Editing a minibinder against an HTH hxlR-type domain-containing protein

The target, an HTH hxlR-type domain-containing protein from Alphaproteobacteria: MGRAALSTQICTVARAAALVGDEWTIMILREMFLGTHRFDDFLRQTGMSSHLLSQRLKKLETAGVVRRAAYSQRPPRYEYRLTEMGRALWPVVISLKQWGDRWLGDGETPIGLVHKGCGAVTEPRMTCPECGEPMDAHDSEARLSQGFYDERQRAGKQT

The starting binder: MTEAIRIVEEAIKDLFARQKALFKAVFPLDDKLDEAEENGEEPDEEIVALGREYFEAAMGLTDEIEELEEILEALKSQ

Modelled complex:
């Protein structure tokens, strides 16, 4: 396959996967949404080697997904916090959770979500902003940009 | 070629061990800083500086290890 590296493709899904699509980065994001901030706590909760964790955290920091919590002049607690860009990954992590609960779980979710606004234990779902109705794979279709369409056509001809 | 591969592999192994040791050295320093905070005390500035030095050194070894891993991959692909 003579395609460019995922990070340089036209498809933004490919670029996102190159940045956050590995299992360890997903576990780091899960931990950050659970309130884990310190390097040694990440090690304990994920079981990663210290090298792998440091490598992934540097990658996320360089990309602007996380930042070190050194804004205070007090001693650094070796803390990592999600940026606004990083918090925008919440729907990605929750979608993985909901899919995993349904297809890979044994009935009880390990992680309940509480909507602070209404107090309910709940499950978010996608809705169309134009009409407010739920959306899923059955009632949506993709329209490709010309650039991505052309990229796909070139790949198909390289057999 | 095999000797070059072995030399690089040994260097990577040494850097991993050093990195692990540096992270482990940070934890007791961090505990002392946590204790001072819990007691309402000012943090010991020497402990702050040492903890920061060790953590930054450990994080910096990630780049060195990655550089050697790239060299190793190139040697193995010849």
């Amino acid at each position: 396959m003579g395609r460019a590296a995922l990070s340089t493709q036209i498809c933004t899904v490919a670029r996102a996967a190159a940045l956050v699509g590995d299992e360890w980065t997903i576990m780091i994001l899960r931990e950050m949404f659970l309130g884990t901030h310190r390097f040694d706590d990440f090690l304990r909760q994920t079981g990663m080697s210290s090298h792998l964790l440091s490598q992934r955290l540097k990658k996320l920091e360089t990309a602007g997904v996380v930042r070190r919590a050194a804004y205070s002049q007090r001693p650094p607690r070796y803390e990592y916090r999600l940026t606004e860009m990083g918090r925008a990954l919440w729907p990605v992590v929750i979608s993985l959770k909901q899919w995993g609960d349904r297809w890979l779980g044994d009935g009880e979710t390990p992680i309940g979500l509480v909507h602070k606004g209404c107090g309910a234990v709940t499950e978010p779902r996608m809705t169309c902003p134009e009409c407010g109705e739920p959306m899923d794979a059955h009632d949506s279709e993709a329209r490709l940009s010309q650039g991505f369409y052309d990229e796909r056509q070139r790949a198909g001809k390289q057999t | 070629m095999t000797e070059a591969i072995r030399i690089v592999e040994e260097a990577i192994k040494d850097l991993f061990a050093r990195q692990k040791a540096l992270f482990k050295a940070v934890f007791p320093l961090d505990d002392k800083l946590d204790e001072a905070e819990e007691n309402g005390e000012e943090p010991d500035e020497e402990i702050v500086a040492l903890g920061r030095e060790y953590f930054e050194a450990a994080m910096g070894l990630t780049d060195e290890i990655e550089e050697l891993e790239e060299i190793l991959e190139a040697l193995k692909s010849q």

All structures and binding changes described here are computed predictions, not experimental observations.

What does F23N do, given that the binder's Phe23 rests against the target's Phe39 and Ser50? The edit is predicted to be harmful, and the starting design remains the reference. The variant cannot be placed reliably on the target. A small polar amide probably cannot replace the broad nonpolar face that Phe23 offers Phe39.

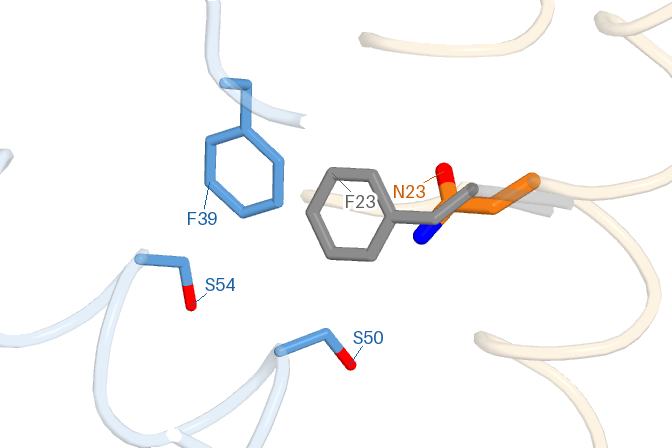
F23N laid onto the earlier pose near target Phe39 and Ser50, with the old side chain gray, the new one orange and target residues blue. In every panel, a dashed line is a polar contact in that particular model; only those that persist from model to model count as bonds in the text.

How do Q19Y, F23W and V48A fare together? Binder Gln19 touches target His51 and hydrogen-bonds to Ser54, Phe23 meets target Phe39 and Ser50, and Val48 meets target Pro75. Computed binding goes down, and the reference stays. No dependable pose emerges. Two larger rings may crowd the interface while alanine gives up contact, but these effects cannot be separated.

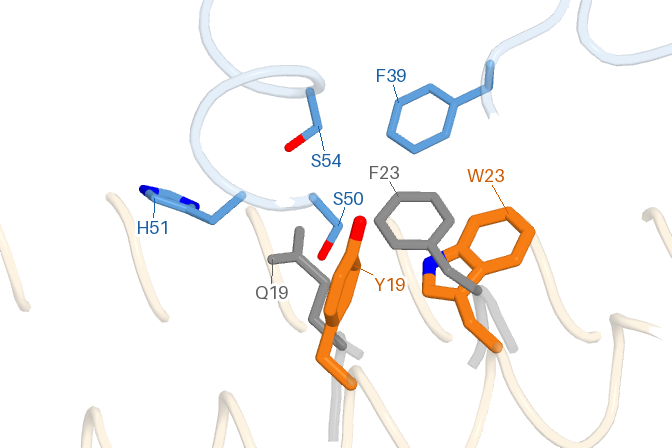
Q19Y and F23W laid onto the earlier pose near target Phe39, Ser50, His51 and Ser54.

What follows from D34E, F55Y and T62N? Binder Asp34 forms salt bridges with target Arg38 and Arg77, and Phe55 lies against target Phe39 and Tyr78. Binder Thr62 touches target His51, Gln55 and Lys58 and hydrogen-bonds to Ser54. The variant is inferior by the score and is dropped. Its placement is uncertain, though added polarity at 55 and 62 could be costly where side chains lie close against the target.

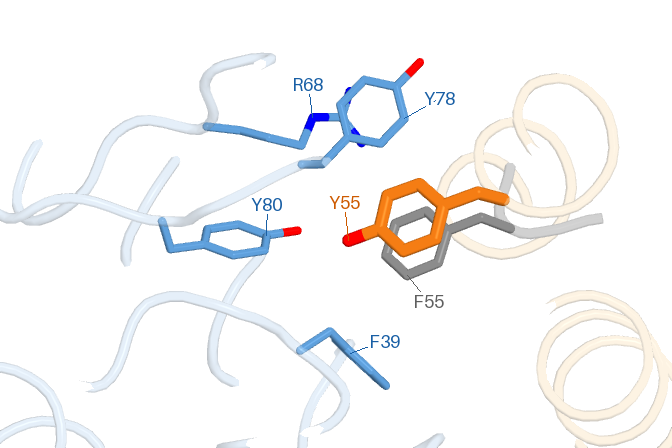
F55Y with target Phe39, Arg68, Tyr78 and Tyr80.

What about D31R and E56D? Binder Asp31 has no lasting target contact, while Glu56 pairs with target Arg68. The edits are predicted to be harmless but no real help, so neither is kept. Arg31 also finds no regular partner, and Asp56 keeps the salt bridge, suggesting that the shorter acid reaches far enough.

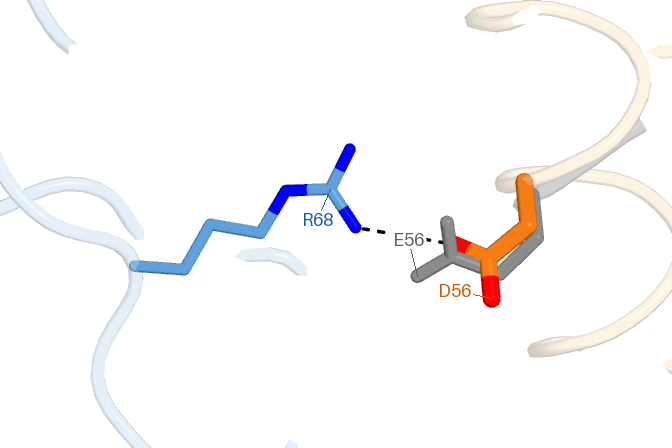
E56D with target Arg68.

What happens when E56D comes with E37N and T62H? Binder Glu37 and Glu56 pair with target Arg77 and Arg68 respectively, and Thr62 sits among target His51, Ser54, Gln55 and Lys58. The result is a predicted loss, leaving the reference unchanged. There is no trustworthy pose to inspect. Since E56D was tolerated before, suspicion falls on the charge removed at 37 or the bulky ring at 62.

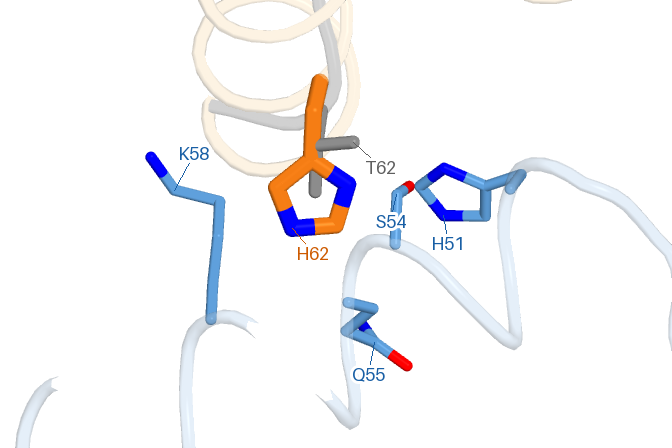
T62H laid onto the earlier pose near target His51, Ser54, Gln55 and Lys58.

How does the binder respond to E45V and T62V? Its Glu45 makes no consistent target contact, and its Thr62 supplies a hydroxyl for the hydrogen bond to target Ser54. Computed binding goes up, and both edits enter the reference. Val62 touches target Ser54, Gln55 and Lys58, losing the hydrogen bond and the His51 contact, while Val45 has no regular partner. Binder Gln19 now hydrogen-bonds to target His51 instead of packing against it, and binder Met59 loses contact with target Lys58. Valine has threonine's shape without the hydroxyl, so the site may prefer a compact nonpolar group, although E45V could contribute.

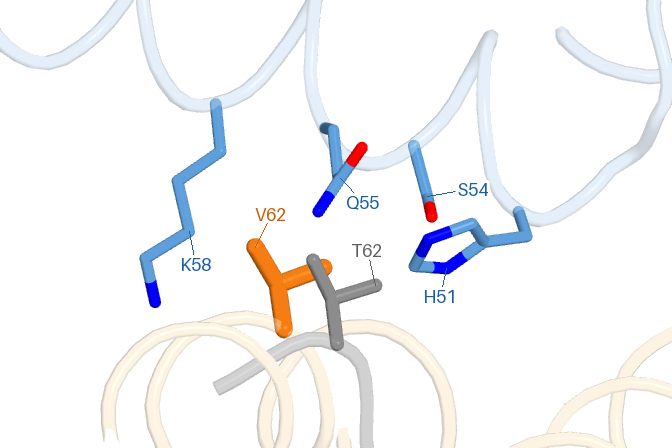
T62V with target His51, Ser54, Gln55 and Lys58.

What does E56D do alone, shortening the binder acid that pairs with target Arg68? Computed binding holds about level, and the reference keeps Glu56. The salt bridge survives, and binder Phe55 gains contact with Arg68. Either acid appears to serve here.

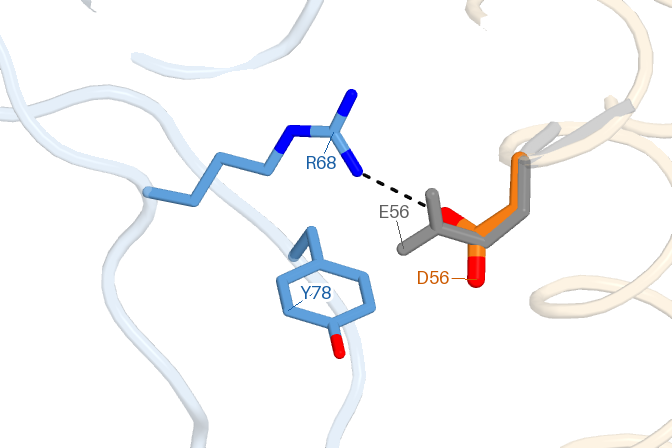
E56D with target Arg68 and Tyr78.

Where do F16I, P28A and I65L lead? Binder Phe16 and Ile65 both lean on target His51, while Pro28 has no steady partner. This round brings a large predicted gain and becomes the reference. Ile16 and Leu65 still touch His51, which now hydrogen-bonds to binder Glu69 instead of Gln19, and Ala28 remains without a regular contact. The new aliphatic pair may fit the histidine better, and removing a proline may steady the first helix, but no edit can claim the gain alone.

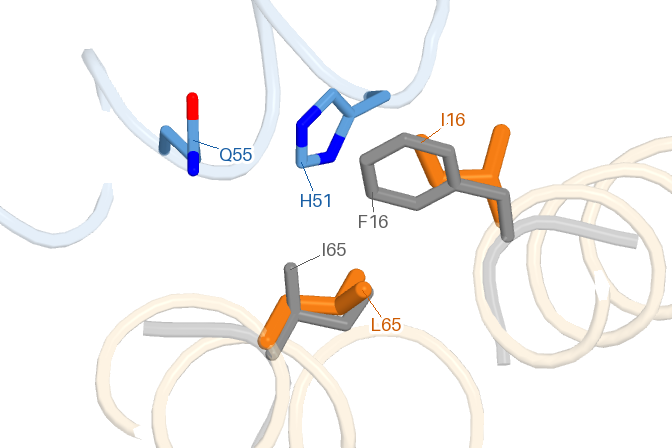
I65L and F16I with target His51 and Gln55.

What is the effect of E42N, P43R and D63F? In the binder's loop, Glu42 has no lasting target contact and Pro43 touches target Pro75, while on its second helix Asp63 pairs with target Lys58. The set is predicted to be harmful and is discarded. Asn42 finds no partner, Arg43 touches target Arg74 and hydrogen-bonds to the Pro75 backbone, and Phe63 lies against Lys58 without a salt bridge. Bringing positive charge to an arginine-rich target loop may cost more than the new contacts return.

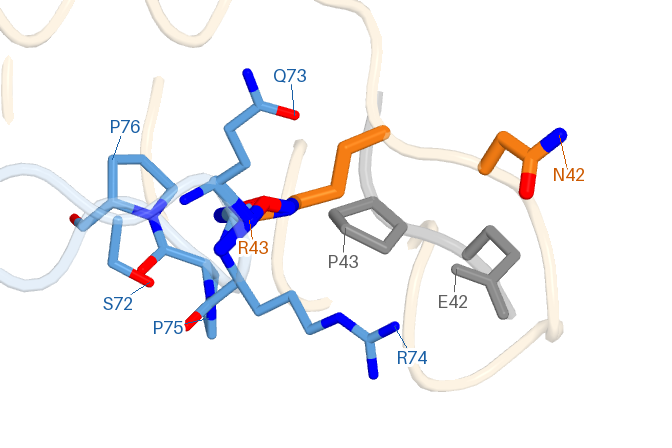
P43R and E42N with target Arg74, Pro75 and Pro76.

How do V48Q and F55D compare with the reference, where binder Val48 meets target Pro75 and Pro76 and Phe55 meets target Phe39 and Tyr78? They are inferior by the score and are not kept. Gln48 only grazes Pro75. Asp55 still touches Tyr78 but leaves Phe39, and it pairs with target Arg68 as binder Glu56 loses that bridge. The likely cost is nonpolar packing, given up for a salt bridge that merely replaces another.

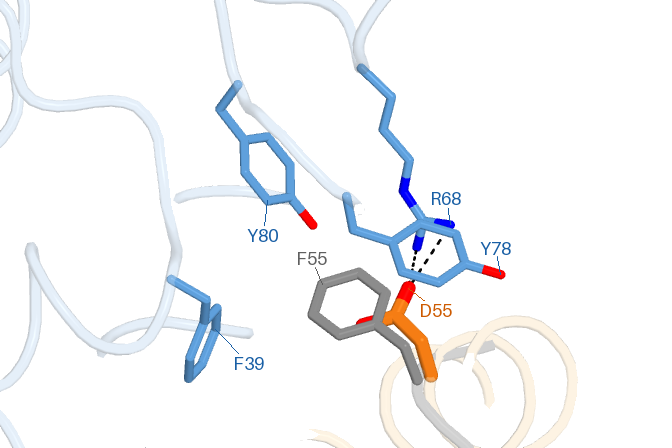
F55D with target Phe39, Arg68, Tyr78 and Tyr80.

What comes of K20D, F27A and R52Q? Binder Lys20 brushes target Ser50, Phe27 lies against target Phe39, Asp40 and Leu43, and Arg52 rests on target Tyr78. The trio is predicted to be helpful and joins the reference. Asp20 hydrogen-bonds to Ser50, Ala27 makes only faint contact with Asp40, and Gln52 stays on Tyr78. The new bond and the removal of positive charge facing a basic surface may explain the gain. The ring at 27 seems dispensable in this combination.

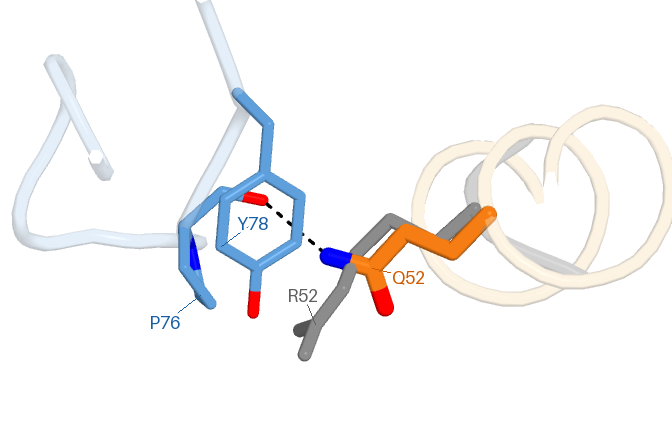
R52Q with target Pro76 and Tyr78.

What does P43L do to the binder loop, where Pro43 touches target Pro75? The variant is superior by the score and becomes the reference. Leu43 keeps that contact and also reaches target Arg77, while binder Ala27 settles against target Asp40. Leucine probably covers more of the target's loop without adding the charge that arginine brought to this position.

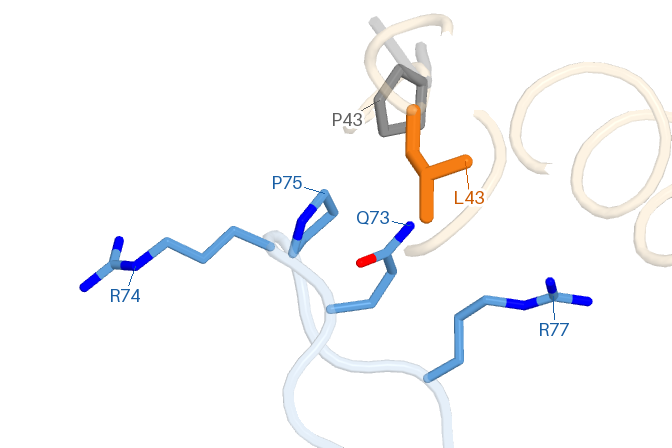
P43L with target Arg74, Pro75 and Arg77.

How do K24D, D34E and V62D fare? Binder Lys24 lacks a regular partner, Asp34 bridges target Arg38 and Arg77, and Val62 nestles against target Ser54, Gln55 and Lys58. Computed binding goes down sharply, and the reference stands. No reliable pose is found. Burying a charge at 62 is a plausible cause, consistent with the asparagine and histidine variants there. However, D34E has also appeared only in variants with predicted losses and cannot be cleared.

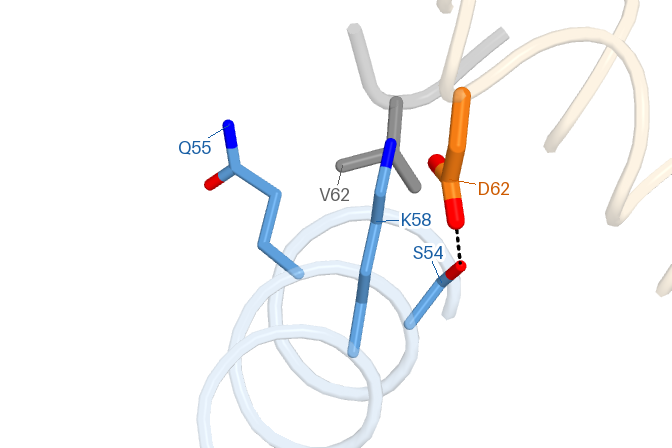
V62D with target Ser54, Gln55 and Lys58.

What happens when D63R reverses the charge of binder Asp63, the salt-bridge partner of target Lys58? The edit is predicted to be harmless, with no clear benefit, and is not adopted. Arg63 has no persistent target contact. The bridge apparently contributes little, perhaps because it is exposed to water, which also makes its loss an unlikely explanation for the D63F round.

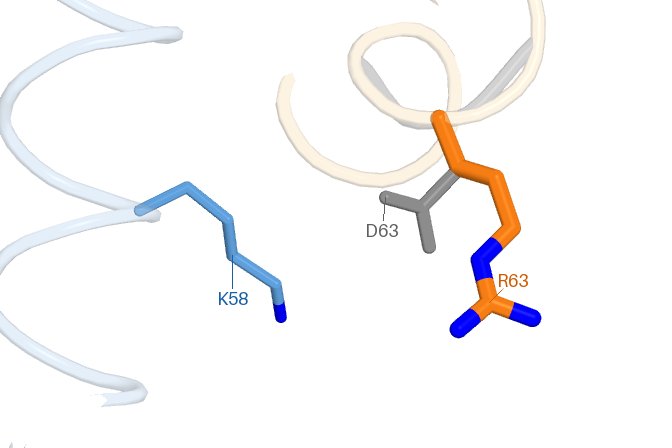
D63R with target Lys58.

What does D30E change, lengthening the binder acid that pairs with target Arg77? Computed binding is about the same, so Asp30 stays. Glu30 reaches target Arg38 as well as Arg77. The extra bridge may add little because binder Asp34 already engages both arginines.

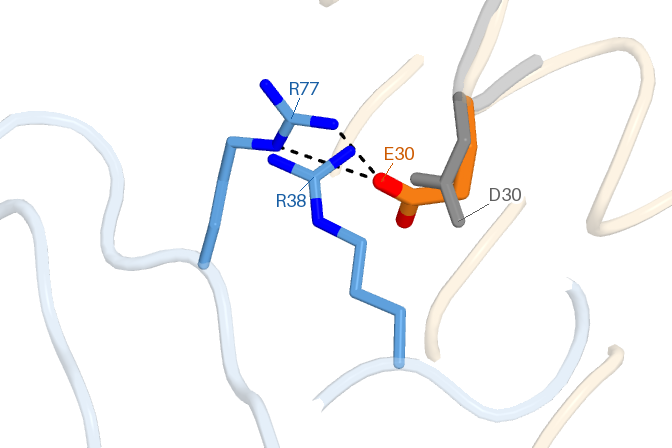
D30E with target Arg38 and Arg77.

What follows from Q19N, D30Q and F55H? Binder Gln19 hydrogen-bonds to target Ser54, Asp30 pairs with target Arg77, and Phe55 now contacts target Phe39, Arg68 and Tyr80. The predicted loss is large, and the edits are dropped. With no credible pose, the cause remains open: asparagine may fall short of Ser54, glutamine cannot form a salt bridge, and histidine is smaller and more polar than phenylalanine.

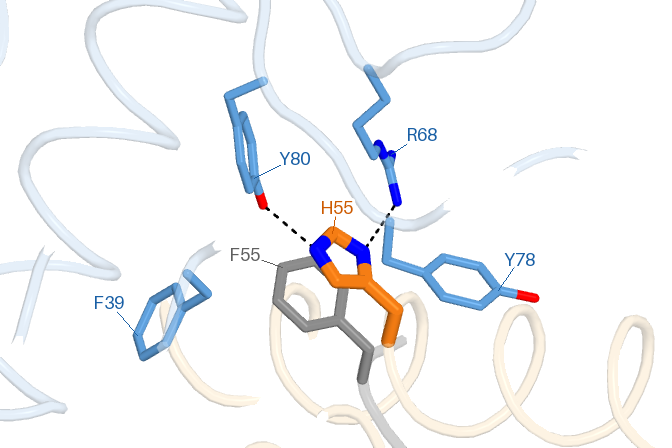
F55H with target Phe39, Arg68, Tyr78 and Tyr80.

And what of L33F, L65Y and E69K? Binder Leu33 touches target Arg77, Leu65 touches target His51, and Glu69 hydrogen-bonds to target His51 and Gln55. The variant is far inferior by the score, and the reference is retained. Phe33 adds contact with target Pro75 and Tyr65 with Gln55, but Lys69 loses both hydrogen bonds. Among other shifts, binder Asp30 loses its Arg77 bridge and sits near the like-charged target Asp40, and binder Leu43 leaves Pro75. The larger rings may displace useful contacts, compounding the loss at 69.

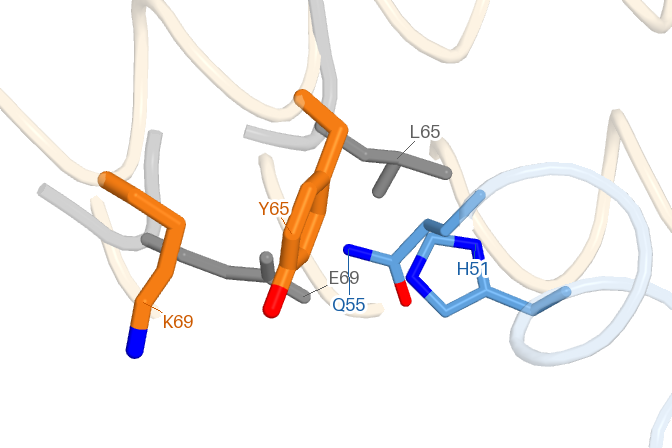
L65Y and E69K with target His51 and Gln55.

The best design is the reference established by P43L, which also carries F16I, K20D, F27A, P28A, E45V, R52Q, T62V and I65L. It is far superior to the start by the score, and its predicted interface is confident.

Its sequence: MTEAIRIVEEAIKDLIARQDALFKAVAALDDKLDEAEENGEELDVEIVALGQEYFEAAMGLVDELEELEEILEALKSQ

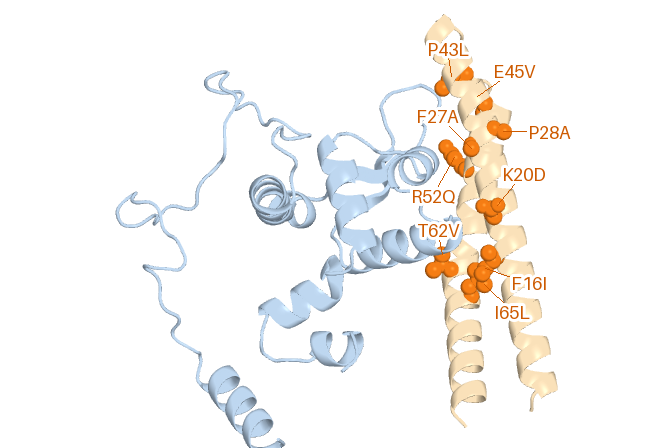
The whole final complex, with the target pale blue, the binder pale orange and side chains that differ from the start as orange spheres.

For this target, the predictions favor phenylalanines at binder positions 23 and 55 against target Phe39, and a compact nonpolar residue at 62 against target Ser54, Gln55 and Lys58. They favor aliphatic side chains at 16 and 65 beside target His51, and at 43 and 48 against target Pro75 and Arg77. Acids at 30, 34 and 37 complement the target's Arg38 and Arg77 patch, while binder Gln19, Asp20 and Glu69 supply hydrogen bonds to target Ser54, Ser50 and His51 respectively. Position 56 takes either acid, and the salt bridge at 63 appears optional.

The predictions argue against polar replacements at 23, 48 and 55, charge or bulk at 62, positive charge at 43 and 69, and larger rings at 19, 23, 33 and 65. Only F23N and P43L isolate a clear predicted change, so the other preferences rest on modelled contacts and grouped edits.